# Swapping residues in a nanobody against a Rap1a domain protein

The target is a Rap1a immunity protein domain-containing protein from *Pseudoduganella plicata*, possibly just one domain of it. Its binding site is mostly helical, rich in alanine and leucine, with several polar and charged side chains.

Target sequence: MTGQRLIHDMKADPRTGHNAVQRERAMGYLDGVMDAGAGTIWCPGRKDIPHELNYEVTDDIALLGPEKLKGNAAQLVLAALAAHYPCKPSRGKQ

Starting binder, a 122-residue nanobody: QVQLVESGGGLVQAGGSLRLSCAASGSSFILPTVGWYRQAPGKQRELVAVILISGSTDYADSVEGRSTISSDNAKNTVYLQLSSLKPEDTAVYYCNAEALLLGPILRVEEYWGQGTQVTVSS

Here is the predicted structure of the unmutated complex.
Amino acid sequence: MTGQRLIHDMKADPRTGHNAVQRERAMGYLDGVMDAGAGTIWCPGRKDIPHELNYEVTDDIALLGPEKLKGNAAQLVLAALAAHYPCKPSRGKQ
Amino acid sequence: QVQLVESGGGLVQAGGSLRLSCAASGSSFILPTVGWYRQAPGKQRELVAVILISGSTDYADSVEGRSTISSDNAKNTVYLQLSSLKPEDTAVYYCNAEALLLGPILRVEEYWGQGTQVTVSS
Repeated sequence: MTGQRLIHDMKADPRTGHNAVQRERAMGYLDGVMDAGAGTIWCPGRKDIPHELNYEVTDDIALLGPEKLKGNAAQLVLAALAAHYPCKPSRGKQ
Repeated sequence: QVQLVESGGGLVQAGGSLRLSCAASGSSFILPTVGWYRQAPGKQRELVAVILISGSTDYADSVEGRSTISSDNAKNTVYLQLSSLKPEDTAVYYCNAEALLLGPILRVEEYWGQGTQVTVSS
């Protein structure tokens, strides 16, 4: 799916039955993408994964603007995760 | 795969300003992180500023308040605006990026530019 579709489904009002279903599907998509890249593309800390990582990633991606949001949502999600949770030590640290 | 090209360096008087540019080119990539580093003669390379794909930024204490990192997504370019320059800011400034390569196997690789010289005269 596109980044635009992911943002739309994640931000839709969940109190309607249709929107709740679309949002659950988007949550499952995010979970699958995050799991597939864990340990290779991005590196989760042990206890440092926020409860709301799905929403945090969604908010980060939403800031990219309409041209980037036409891109593949999975690639954008992995890029956002790699930025915040790199598998290498942060640059400038020993 | 990815090439980073810095520009905008030069000679400037103390108190002056420069804008450094890092243009990224190549095929099938996304940049989660772009940073600027600098290295003065006889010193270790140090982080100056970093910008994440989310727009989040961070600065080294030595340049905080005197520098701004920003991106232009349309040009695939990251900028470092330096102001109130001091002689101690004299260094070669390097662009660094983590790139997500969009090949048959996704992977993250690190890239460096060639560097651009900044010289601040007193």

Numbering runs sequentially along each chain, not by an antibody scheme. The binder's CDR1 loop sits over target A79, A82 and A83, CDR2 reaches target D60, L64 and H84, and CDR3 meets target I41, Q75 and R91.

Each candidate is built from and compared with the parent sequence, the best design so far. All structures and outcomes here are computed predictions, not lab measurements.

## L52→G/L106→A

Binder L52, in CDR2, rests against target A83 and H84, while L106, in CDR3, grazes target I41 and L78. Predicted affinity is sharply down, with no reliable pose. Stripping away the L52 side chain may be responsible, but neither swap is tested alone.

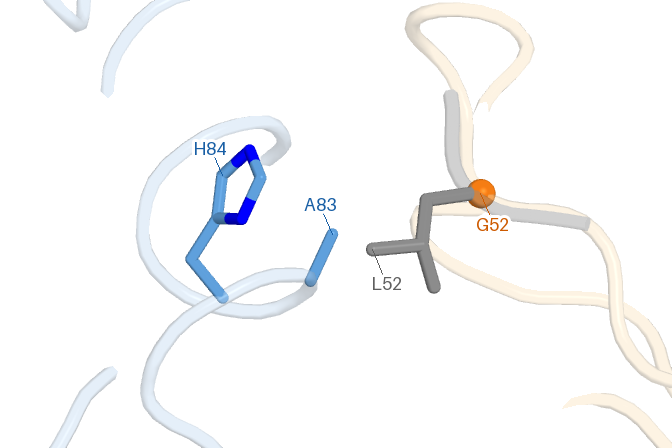
L52→G beside target A83 and H84, with the old side chain gray, the new one orange and target residues blue. Dashes in these pictures mark polar contacts in a single prediction; the text follows the consensus of the predictions, so the two can differ.

## L102→F

Binder L102, in CDR3, lies against target Q75. With L102→F, predicted association is strongly disfavored relative to the parent sequence. No dependable pose emerges; perhaps the rigid ring cannot fit where leucine does.

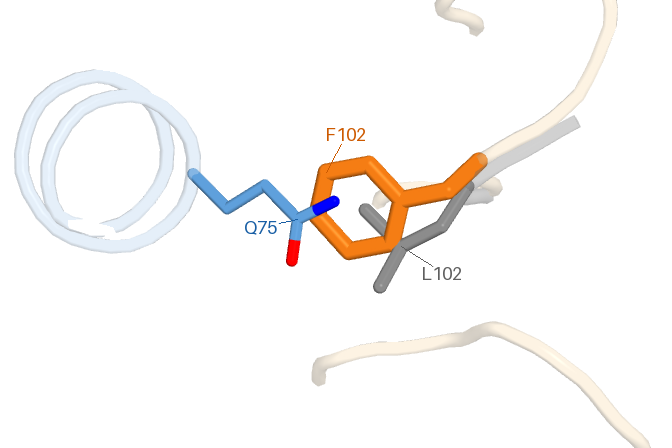
L102→F beside target Q75.

## S56→R

Binder S56, in CDR2, has no steady partner on the target. The predicted outcome of S56→R is no real change in binding. Arginine reaches target H84, apparently to little benefit, and the swap is not kept.

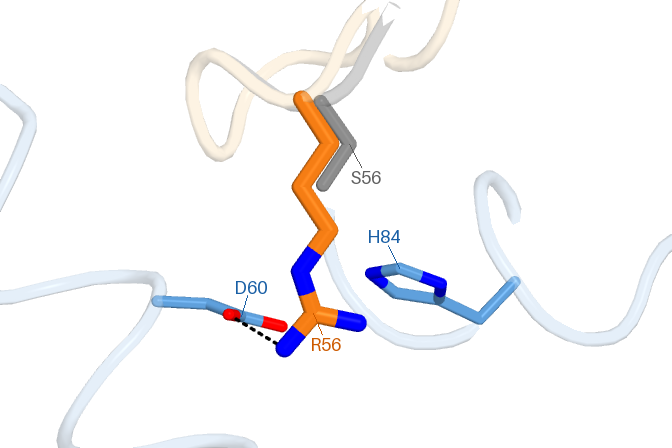
S56→R beside target D60 and H84.

## T33→L/S54→K

Binder T33, in CDR1, brushes target A83 and R91. S54, in CDR2, contacts target D60 and hydrogen-bonds to target H84. With both swapped, modeled binding drops steeply. The binder cannot be placed reliably, possibly because one or both larger side chains crowd the interface.

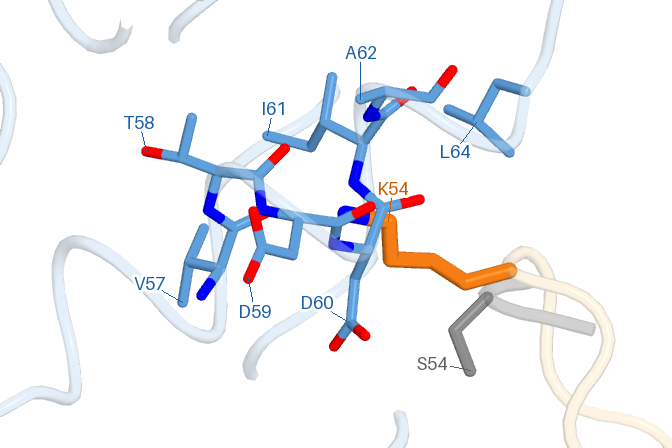
S54→K overlaid on the parent's pose, near target D59, D60 and L64.

## L52→H/S56→N

In CDR2, binder L52 touches target A83 and H84, while S56 makes no lasting contact. Modeling suggests that this pair greatly loosens binding, leaving no trustworthy pose. A polar ring may suit target A83 poorly, though the two effects cannot be separated.

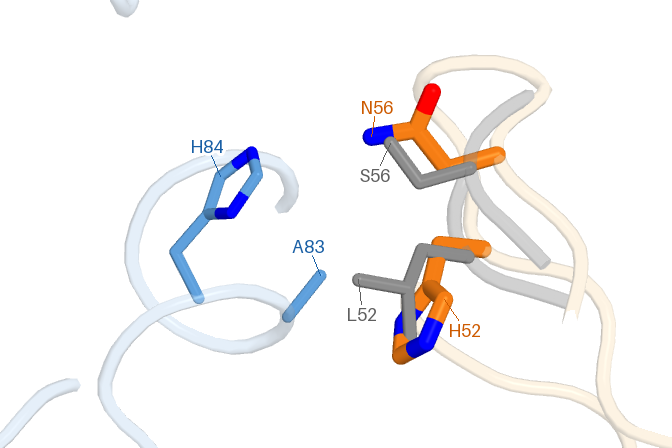
L52→H/S56→N beside target A83 and H84.

## T33→N/L100→S

Binder T33 skims target A83 and R91, and L100, in CDR3, nestles against target I41, L78 and A79. The binder is predicted to lose much of its affinity, and its placement is uncertain. Putting a small polar serine on a hydrophobic patch is a plausible cause, although T33→N may contribute.

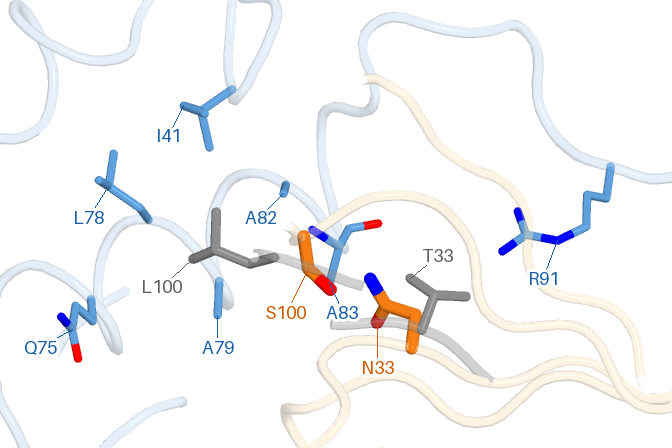
T33→N/L100→S overlaid on the parent's pose, near target I41, L78, A79, A83 and R91.

## I30→V/L52→I

Binder I30, in CDR1, contacts target Q75 and A79, while L52 spans target A83 and H84. Predicted affinity is down. The shorter V30 only grazes A79, and I52 keeps A83 but misses H84. Even conservative swaps appear to thin the packing, though either could carry the cost.

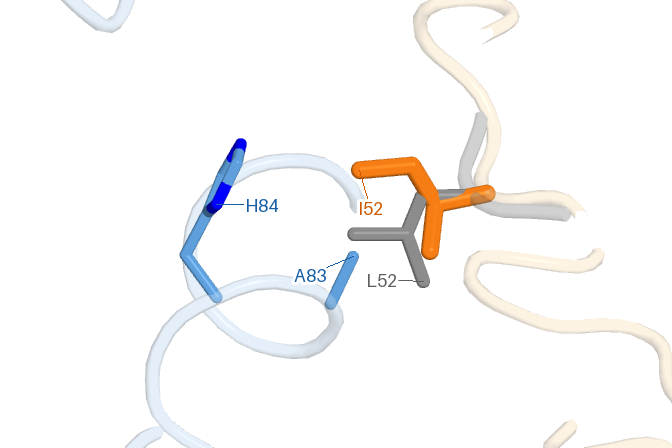
L52→I beside target A83 and H84.

## I53→K

Binder I53, in CDR2, sits against target L64 and A79. For the binder carrying I53→K, computed association is heavily disfavored. No clear pose results, probably because lysine brings a charge onto a nonpolar surface.

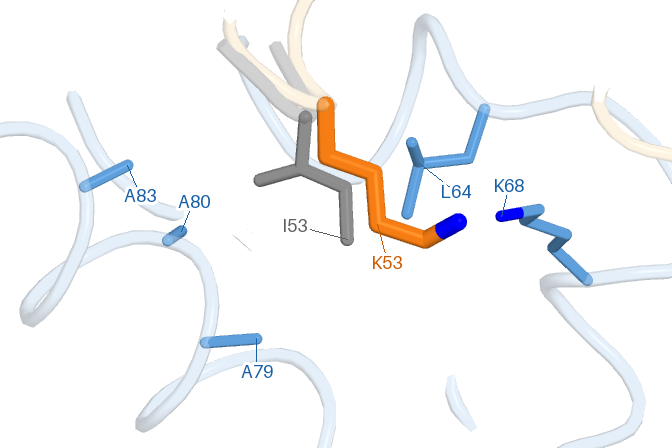
I53→K overlaid on the parent's pose, near target L64, K68 and A79.

## S54→Y/L100→A

Binder S54 meets target D60 and H84, and L100 covers target I41, L78 and A79. The predicted outcome is a large loss of binding, with no settled pose. Tyrosine may be too bulky for its spot, alanine too small for its own, or both.

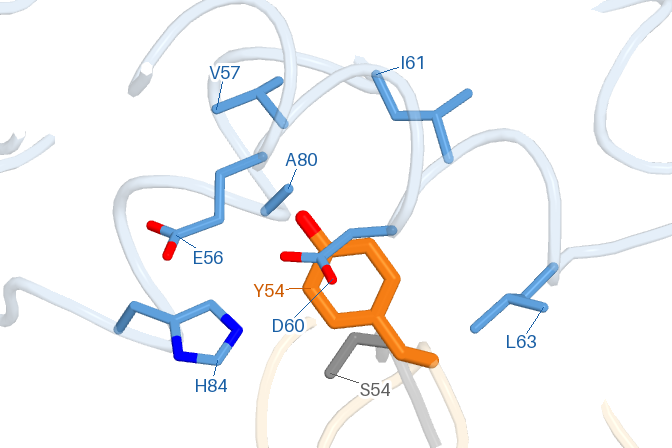
S54→Y overlaid on the parent's pose, near target D60, L63 and H84.

## L52→N

This candidate changes only binder L52, the neighbor of target A83 and H84. Binding drops, according to the model. N52 retains A83 but loses H84, and its short polar amide is probably a poor substitute for leucine's hydrocarbon surface.

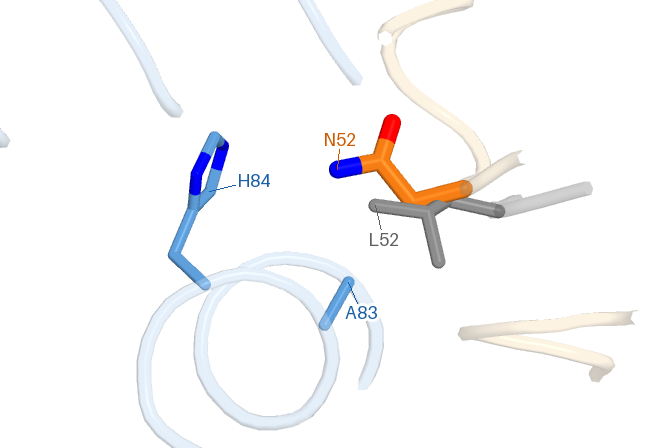
L52→N beside target A83 and H84.

## A97→D

Binder A97, at the start of CDR3, makes no consistent target contact. Modeling suggests that A97→D loosens binding severely, and no reliable pose is found. Contacts do not explain this; the added charge might disturb the nanobody's own structure.

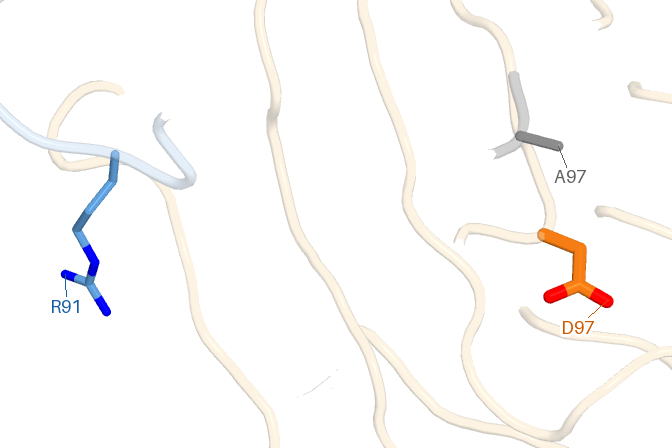
A97→D with target R91.

## P32→V

Binder P32, in CDR1, lies on target A79, A82 and A83. Modeling suggests that with P32→V the binder gains affinity, and this candidate becomes the parent sequence.

V32 touches the same alanines. Elsewhere, target K68 gains a backbone hydrogen bond with binder N73 and a hydrogen bond with binder N76, while binder L100 loses target L78 and binder V108 loses target I41. Replacing rigid proline may let the binder settle differently while keeping this contact nonpolar.

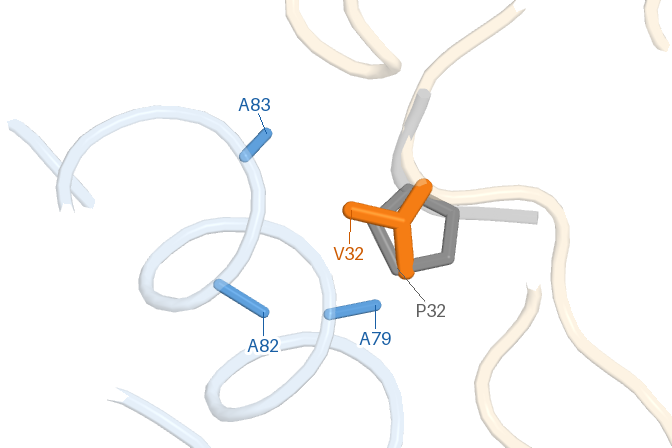
P32→V beside target A79, A82 and A83.

## S54→D/S56→E

Binder S54 contacts target D60 and hydrogen-bonds to target H84, which binder S56 now brushes. Predicted affinity is up, and both swaps join V32 in the parent sequence.

D54 keeps serine's contacts despite the nearby like charge of D60, and E56 only skims H84. Binder I30 loses target A79, binder I53 loses a contact with target A80, and the backbone hydrogen bond between binder N73 and target K68 disappears. These contacts do not explain the gain. A carboxylate may partner H84 better, but neither swap can be credited alone.

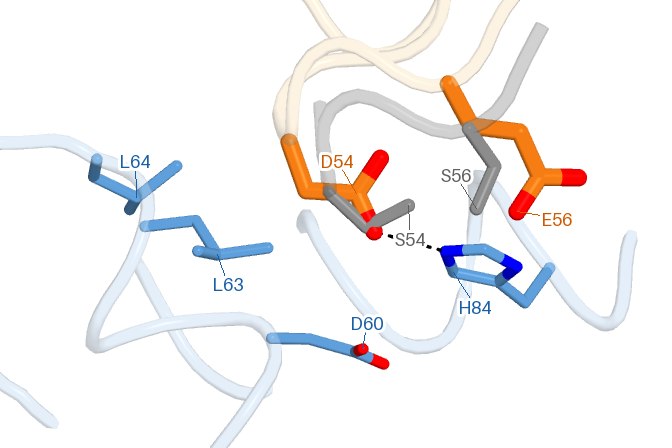
S54→D/S56→E beside target D60, L63, L64 and H84.

## L52→K

Binder L52 still leans on target A83 and H84. With L52→K, predicted association is on par with the parent sequence, which stays unchanged. K52 touches only A83, as I52 and N52 do, so losing H84 is not always costly. Lysine's long hydrocarbon stem may stand in for leucine, or the now acidic CDR2 may accommodate its charge.

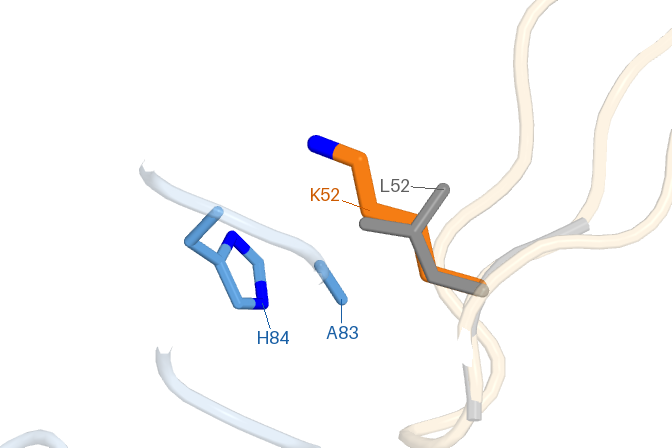
L52→K beside target A83 and H84.

## L52→K/E98→A

Binder L52 contacts target A83 and H84, and E98, in CDR3, forms a salt bridge with target R91. The predicted outcome is no real change in binding, and the pair is not kept. K52 holds A83 alone and A98 has no steady partner, so the salt bridge seems dispensable in this combination.

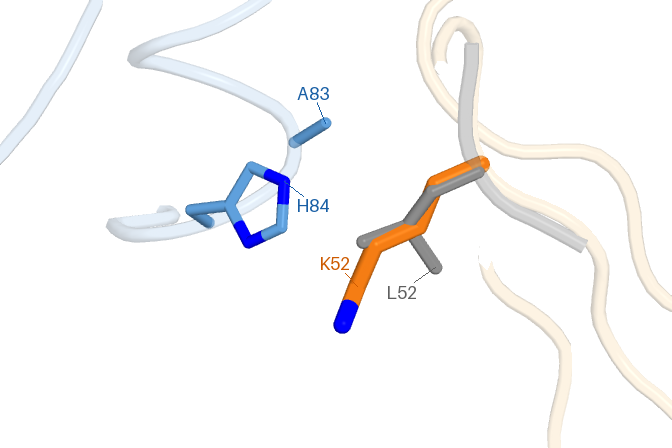
L52→K, from the paired swap, beside target A83 and H84.

## I30→W/V32→T

In CDR1, binder I30 touches target Q75, and V32 covers target A79, A82 and A83. With these swaps, modeled binding falls sharply and no convincing pose remains. Tryptophan's bulk, threonine's hydroxyl on the alanine patch, or both could be responsible.

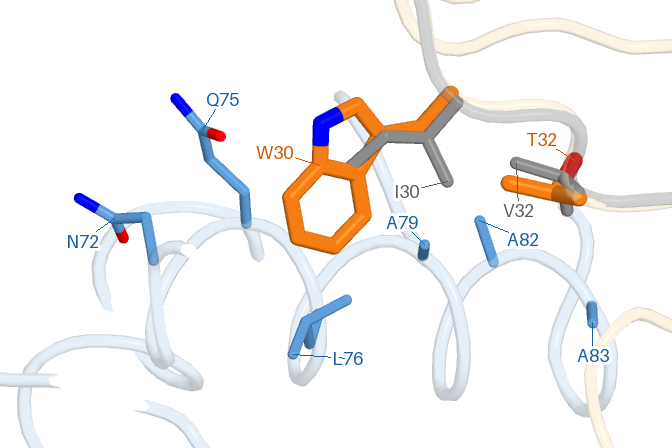
I30→W/V32→T overlaid on the parent's pose, near target Q75, A79, A82 and A83.

## E98→A

Here binder E98, the salt-bridge partner of target R91, is swapped with L52 left in place. Modeling suggests that this greatly loosens binding, and the pose becomes uncertain. Losing the bridge cannot be the whole story, since the same swap is tolerated alongside L52→K. The contacts leave that difference unexplained.

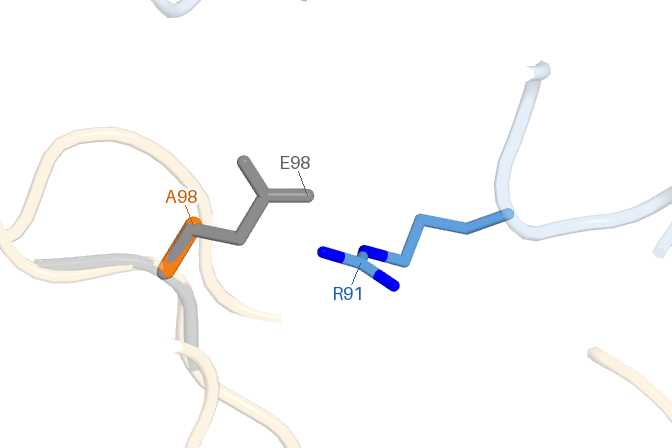
E98→A overlaid on the parent's pose, near target R91.

## The resulting design

The best design carries P32→V/S54→D/S56→E: QVQLVESGGGLVQAGGSLRLSCAASGSSFILVTVGWYRQAPGKQRELVAVILIDGETDYADSVEGRSTISSDNAKNTVYLQLSSLKPEDTAVYYCNAEALLLGPILRVEEYWGQGTQVTVSS

It is predicted to bind far better than the starting nanobody, with moderate confidence in the modeled interface.

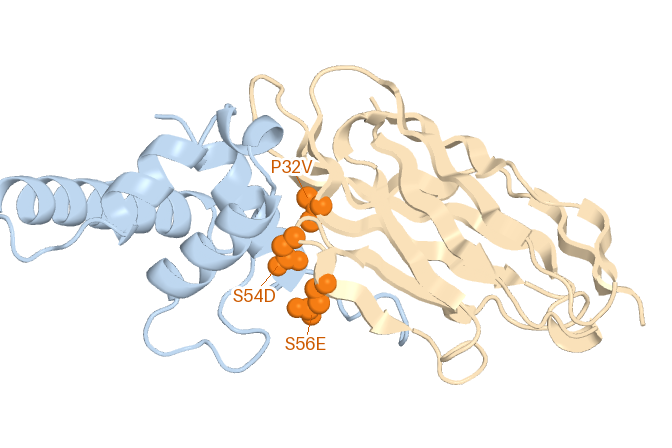
The whole final complex, with the target pale blue, the binder pale orange and the side chains from P32→V/S54→D/S56→E as orange spheres.

## What this target wants from a binder

The predictions favor medium-sized aliphatic side chains across the site: binder V32 on target A79, A82 and A83, binder I53 on target L64 and A79, and binder L100 on target I41, Q75 and A79. Binder I30 and L102 both meet target Q75. At binder position 52, over target A83, leucine is favored over asparagine, and lysine matches leucine in the final background.

Among polar contacts, they favor binder D54 and E56 as a pair near target H84, and binder E98 opposite target R91, at least while L52 is present. The binder's framework also takes part, though no swap tests it: Y37, L47 and N73 meet target R91, G92 and K68, respectively.

In the binder, the predictions argue against lysine at 53, aspartate at 97 and phenylalanine at 102. On the weaker evidence of paired swaps, they also discourage shrinking L100, putting glycine or histidine at 52, placing lysine or tyrosine at 54, and combining a bulky residue at 30 with a polar one at 32.